Interviewer: The target is the DUF3759 domain-containing protein from Trebonia kvetii.

Target sequence: MLASPWCPHTGATRFLLLSRYGARAQWIKFGPMGLFSHHHARDAYDQVYGGGRPPHEVTHELLAGAAAFEAMRMYEHHRERQGIPEHHELAKELLAGFAAAEIEKHFENNRYGHLNHRDARRLAEQQAEYLWQERHGR

Starting minibinder: SLEEERERLIPELEAALREARGNEEGGEEDARRLEARLGFAKDPDLPESHFRALRRISQAQIERVRRRR

The predicted pose of the binder on its target:
């Protein structure tokens, strides 16, 4: 078990090795566990939804980041439209569900046969929760 | 249809909300959770795939409320 699906062989594996090498060496290129920060997720969104990346070049991380960013946009848009006060736990649950819904839409188009649907869904759910926590501190 | 599903979900959430407000332990938190879900359920512009995610989360909360009574 390398426990490393989100860091390119360095995240989870390097987390196990970080006690030997120092944690800061592993943070430089990725957020915790290989999840995108807000800026990187927006870039992923532009590449996937804006058509900047051919589908066969899309990775799990890129697709999940894009889906999570769109989930955040959808959540905020509809929350504001309906005048719903922020509710921290609902936001996390709904964002994860919205991210999973975006992944299902992508796979319905049959453009990502090189990717594992379940892995993309799980990563997108995690990515959406991470973006929420990053933005709101919880 | 999506509109019919939404029209079914809203009354279920409202009923669960009334039950949560009648429960002494945990009812206030359950009510807050249901109120937010109800707000999203009333949004006619929520796409079908996203509404399904909301429905799943709503059904789970409704069940949680029923178990508390």
């Amino acid at each position: 078990m390398l426990a490393s699906p989100w860091c390119p062989h360095t995240g989870a594996t390097r987390f196990l090795l970080l006690s030997r090498y120092g944690a800061r060496a592993q943070w430089i290129k990725f957020g915790p566990m290989g999840l995108f920060s807000h800026h990187h997720a927006r870039d992923a969104y532009d590449q996937v939804y804006g058509g900047g990346r051919p589908p066969h070049e899309v990775t799990h991380e890129l697709l999940a980041g894009a889906a999570a960013f769109e989930a955040m946009r959808m959540y905020e848009h509809h929350r504001e439209r309906q005048g719903i006060p922020e509710h921290h736990e609902l936001a996390k649950e709904l964002l994860a569900g919205f991210a999973a819904a975006e992944i299902e839409k992508h796979f319905e188009n049959n453009r990502y046969g090189h990717l594992n649907h379940r892995d993309a869904r799980r990563l997108a759910e995690q990515q959406a929760e991470y973006l929420w926590q990053e933005r709101h501190g919880r | 249809s999506l509109e019919e599903e939404r029209e079914r979900l809203i009354p279920e959430l409202e009923a669960a909300l009334r039950e949560a407000r009648g429960n002494e332990e945990g009812g206030e938190e359950d009510a807050r959770r249901l109120e937010a879900r109800l707000g999203f359920a009333k949004d006619p512009d929520l796409p079908e795939s996203h509404f399904r995610a909301l429905r799943r989360i709503s059904q789970a909360q409704i069940e949680r409320v029923r178990r508390r009574r």

Designer: Every structure and binding outcome here is computed, not measured.

Interviewer: Compared with the starting binder, does the candidate with D43L and H50W bind better?

Designer: No, predicted binding declines sharply, so the start remains the current lead. In the binder's loop, L43 still touches target H78 and Q82 but cannot hydrogen-bond to H78. On its third helix, W50 keeps the histidine's contacts and adds target A71. Binder R33, F40 and L46 lose contacts, so extra bulk may disturb the fit, though neither edit can be singled out.

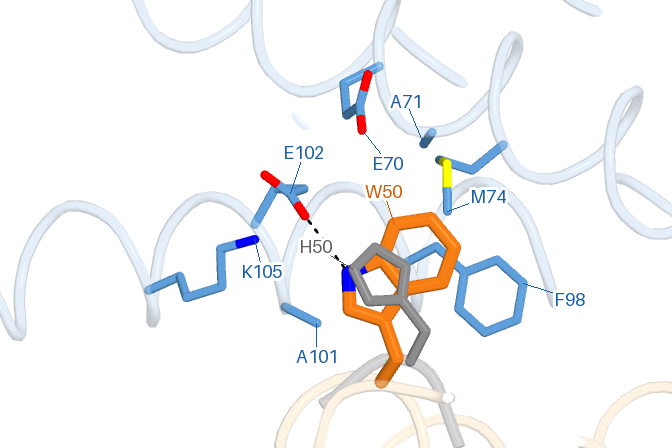
H50W near target M74, F98 and E102, with the old side chain gray, the new one orange and target residues blue. Here and below, any dashes link polar atoms that lie close in one sampled model; the text counts only contacts that most of the models share.

Interviewer: Would A53V hurt how this binder sticks to the target?

Designer: No, it should actually help, and this candidate becomes the current lead. On the binder's third helix, alanine meets only target G97, while valine also reaches F98. Glycine has no side chain, which probably leaves room for a somewhat larger nonpolar neighbor. The gain comes despite binder L46 losing touch with F98.

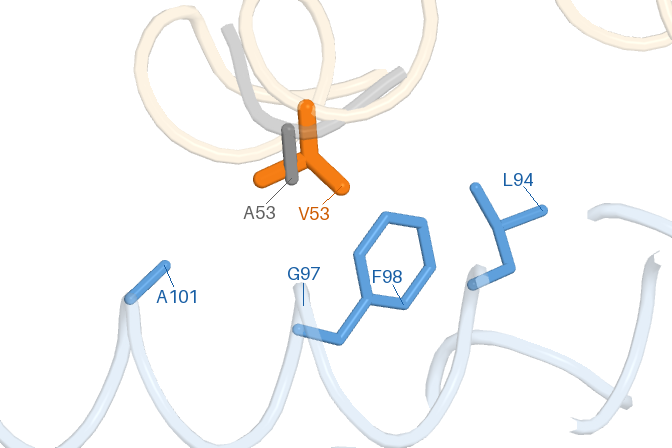
A53V beside target G97 and F98.

Interviewer: With A53V carried forward, say whether F40I raises binding.

Designer: It doesn't; it lowers predicted binding greatly. F40, on the binder's second helix, nestles among target Y75, H78, R79, I84, L90 and L94. Isoleucine retains only Y75 and I84. It is hydrophobic too, but apparently lacks the reach and flat face needed to fill this pocket.

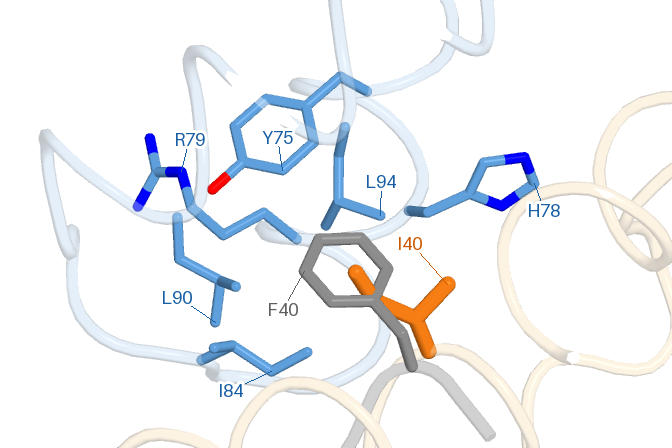
F40I amid target Y75, H78, R79, I84, L90 and L94.

Interviewer: After R33I, how well does this binder bind?

Designer: Probably less well than before. Arginine here on the binder's second helix lies against target H87 and forms a salt bridge with target E89. Isoleucine keeps the H87 contact but has no charge, so the lost pairing is the likely cost.

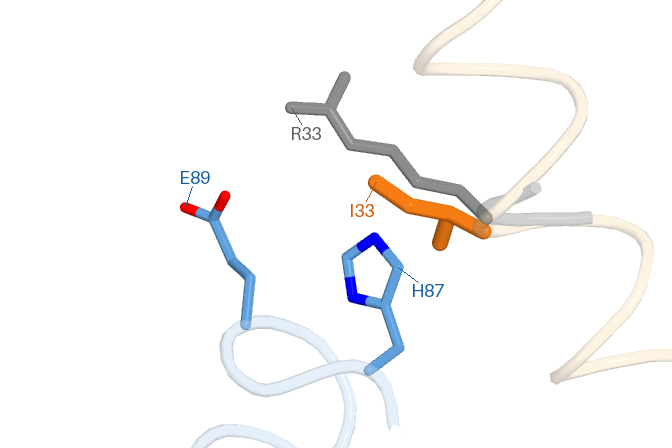
R33I near target H87 and E89.

Interviewer: Against the current lead, do P44L and L46F together improve binding?

Designer: No, predicted binding is on a par, so neither is kept. In the binder's loop, P44 only grazes target Q82, and leucine finds no lasting partner. F46 adds target F98 to the existing H78 contact. Binder D45 gains a hydrogen bond to target H77 while binder E29 loses one to target H87, so the changes may cancel.

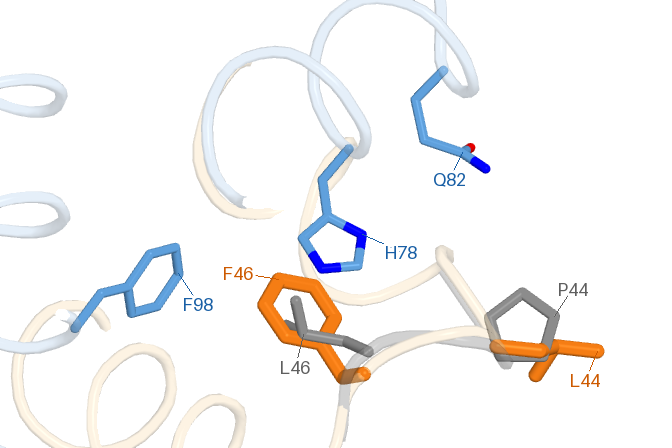
L46F and P44L near target H78, Q82 and F98.

Interviewer: Would H50R weaken binding?

Designer: No, likely no real effect, and the current lead stands. Like histidine, arginine rests against target M74 and F98. It turns the hydrogen bond with target E102 into a salt bridge and adds a hydrogen bond to H78. However, its positive charge sits near target K105, and binder P47 loses M74, which may offset those gains.

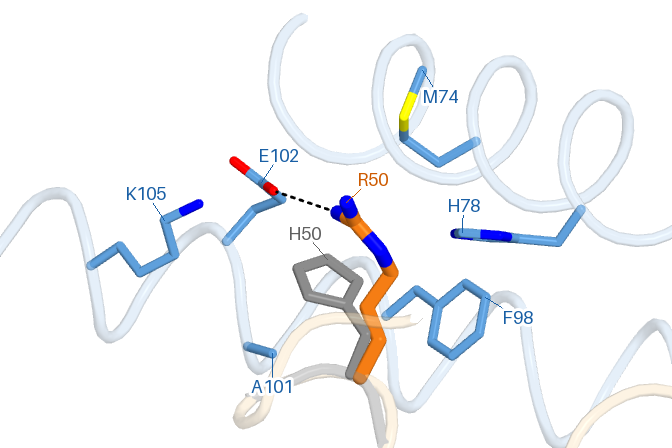
H50R among target M74, H78, F98, E102 and K105.

Interviewer: Say whether A36V with F40Q raises binding.

Designer: It doesn't; predicted binding falls steeply, and the binder has no reliable placement, so the new contacts can't be read. Both edits lie on its second helix, where A36 skims target I84, H87 and L90. Putting polar glutamine in place of the pocket-filling ring is a plausible cause, but valine may contribute.

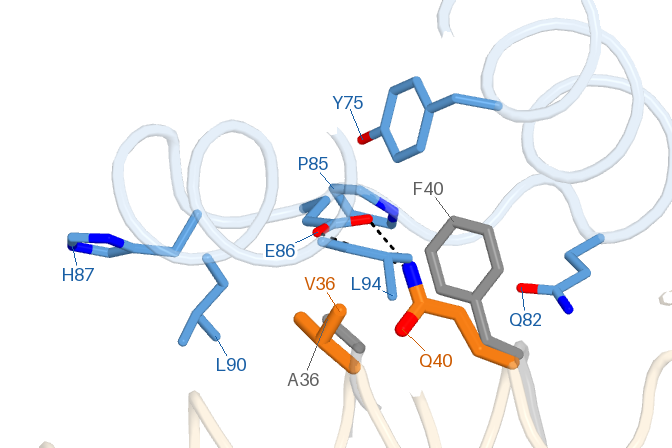
F40Q and A36V, shown with target Y75, H87, L90 and L94.

Interviewer: How well does the binder hold on after R32Q?

Designer: Probably about as well as before, and the edit is left behind. Arginine and glutamine both just brush target H87 from the binder's second helix, so this charge seems to matter little. Binder E29 loses its hydrogen bond to H87 without an evident penalty.

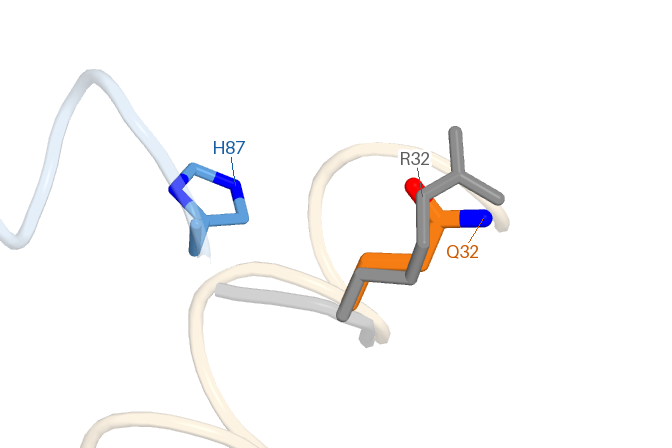
R32Q beside target H87.

Interviewer: Does the version with P44K and D45I improve on the current lead?

Designer: No, computed binding declines. In the binder's loop, K44 gives up proline's faint contact with target Q82. I45 lies against target H78 and R81 but cannot replace aspartate's salt bridge to R81. That loss is a reasonable suspect, although removing proline could also loosen the loop.

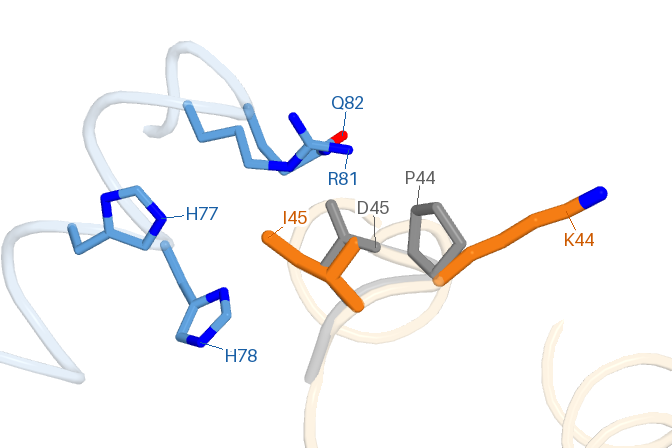
D45I and P44K near target H78, R81 and Q82.

Interviewer: Would A36M hurt the binder's grip?

Designer: Yes, it's predicted to hurt. Methionine makes fuller contact with target I84 and H87 than alanine does, and reaches A91. But binder E29 loses its hydrogen bond to target H87, binder R33 its salt bridge to target E89, and binder V53 its contact with target F98. The longer side chain may nudge the binder out of position.

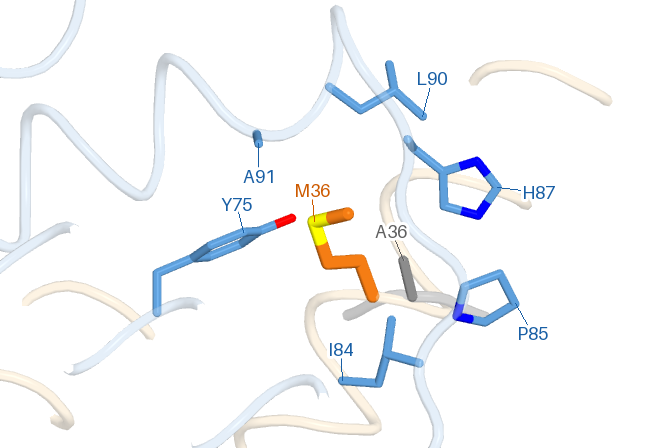
A36M near target I84, H87 and A91.

Interviewer: Say whether F40S plus P47V raises binding.

Designer: It doesn't; predicted binding drops a long way, with no trustworthy arrangement of the complex. Small, polar serine would presumably leave the pocket around binder F40 empty. The loop residue P47, which touches target M74, changes too, so the blame can't be apportioned.

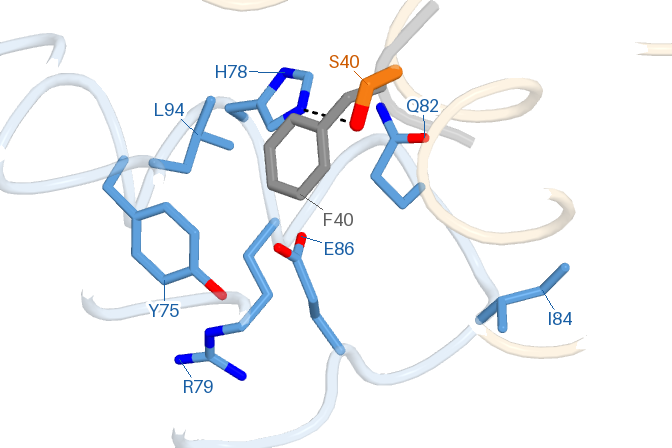
F40S, shown with target Y75, H78, I84 and L94.

Interviewer: After I57K, how well does it bind?

Designer: Probably less well than before. I57, on the binder's third helix, leans on target E93 and L94. Lysine keeps only E93, forming no salt bridge despite the opposite charge, and binder R33 loses its bridge to target E89. This spot seems to prefer a nonpolar side chain covering L94.

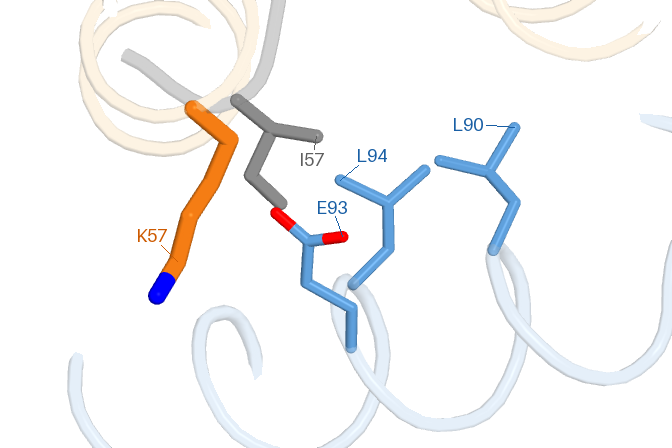
I57K beside target E93 and L94.

Interviewer: Compared with the current lead, does F40I combined with D43N bind better?

Designer: No, predicted binding is about level, and the current lead stays. The binder docks differently, though. I40 leaves the phenylalanine's pocket to meet target E89, L90 and E93, while N43 loses aspartate's contacts with target H78 and Q82. The tie therefore doesn't show that isoleucine suits the original pocket.

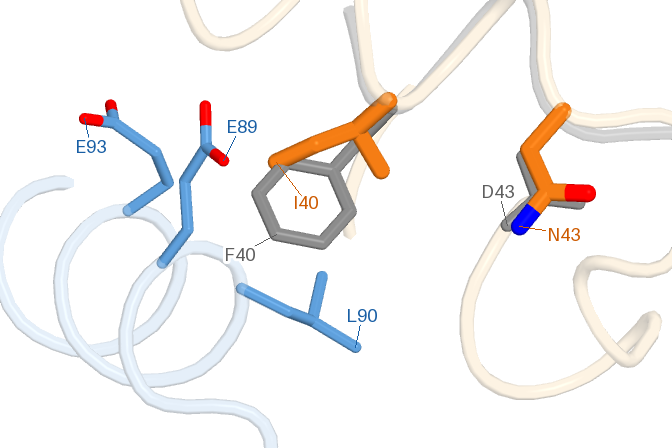
F40I and D43N, with the old binder laid onto the new pose, near target E89, L90 and E93.

Interviewer: Would I57L hurt binding?

Designer: No, it likely makes no real difference, so isoleucine stays. Leucine touches the same target residues, E93 and L94. Taken with the lysine result, this suggests that nonpolar character matters more here than exact branching.

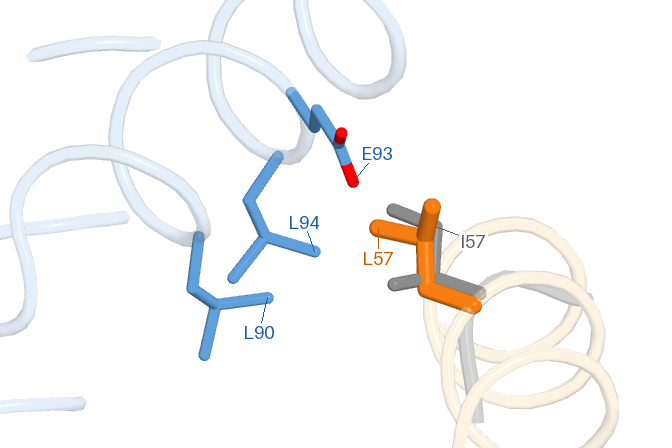
I57L beside target E93 and L94.

Interviewer: Say whether A36I and G39A together raise binding.

Designer: They don't; they lower predicted binding. On the binder's second helix, A36 and G39 only skim the target around I84. Now I36 presses against target I84 and L90, and A39 against I84. The added contacts don't explain the decline, though crowding would fit the methionine result at position 36.

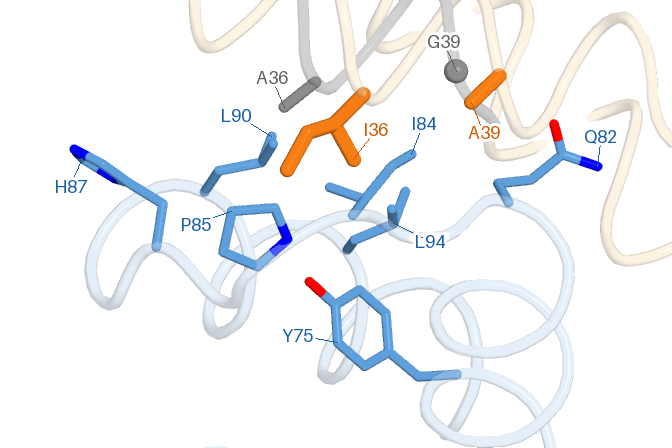
A36I and G39A near target I84 and L90.

Interviewer: After R37L and D43A, how well does this binder bind?

Designer: Probably much better than before, and this candidate becomes the current lead. On the binder's second helix, L37 keeps arginine's contact with target L90, a good nonpolar match, but drops its salt bridge to target E93. Binder R33 switches from target E89 to E93. In the loop, A43 still touches target H78 and Q82, while binder D45 takes over hydrogen bonding to H78. Neighbors thus cover both lost polar links, which may explain why removing these charges pays off. Neither edit can be credited alone.

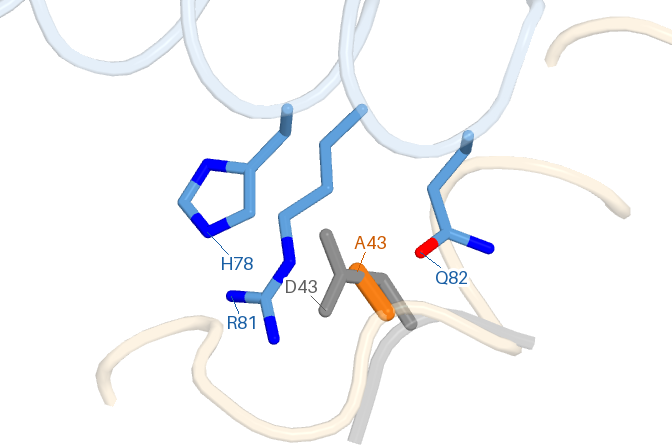
D43A near target H78, R81 and Q82.

Interviewer: With those carried forward, does adding R32Y and L54Y improve binding?

Designer: No, modelled binding declines. Y32 settles against target H87 and hydrogen-bonds to the backbone of target E86. On the binder's third helix, Y54 meets target L94 more fully than leucine does. Binder D45, however, loses its hydrogen bond to target H78. The larger rings may shift the fit, but the contacts don't settle the cause.

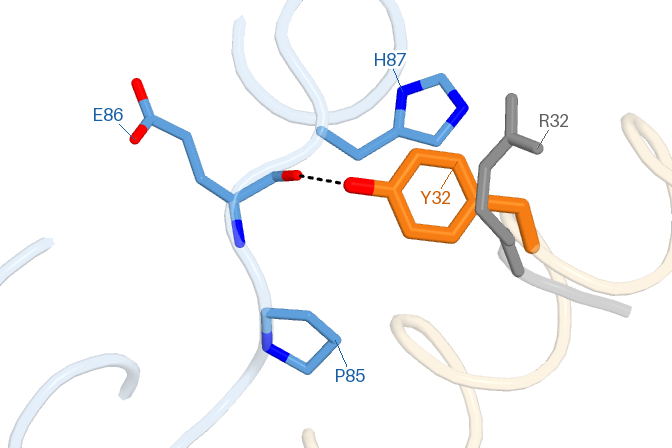
R32Y beside target E86 and H87.

Interviewer: Which design comes out best overall?

Designer: The one carrying R37L, D43A and A53V. It is predicted to bind far better than the start, with a confidently modelled interface.

Final sequence: SLEEERERLIPELEAALREARGNEEGGEEDARRLEALLGFAKAPDLPESHFRVLRRISQAQIERVRRRR

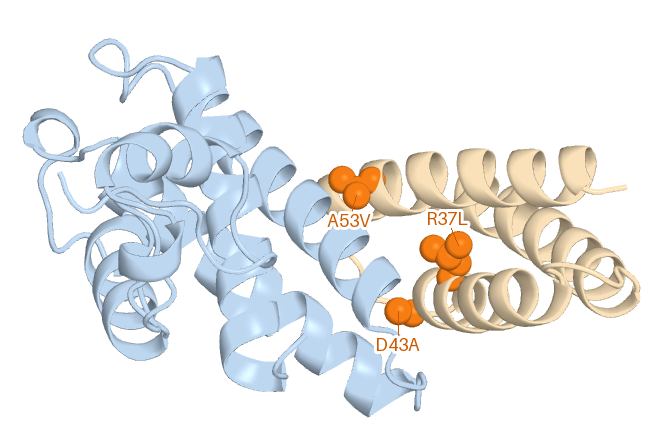
The whole final complex, with the target pale blue, the binder pale orange and side chains that differ from the start as orange spheres.

Interviewer: What does this target want from a binder?

Designer: The predictions favor a nonpolar center, anchored by phenylalanine at binder position 40 among target Y75, H78, R79, I84 and L94. Around it, they favor valine at 53 against target G97 and F98, isoleucine or leucine at 57 over target L94, and leucine at 37 against target L90 together with alanine at 43.

At the edges, they favor arginine at binder 33 to pair with target E89 or E93, and aspartate at 45 for target R81 and H78. Histidine or arginine serves at 50, touching target M74 and F98 while bonding to E102.

They argue against replacing binder F40, putting lysine at 57, removing the charge at 33 or probably at 45, and enlarging A36. Extra contact from a bulkier side chain often brings no predicted gain, especially when existing interactions are lost.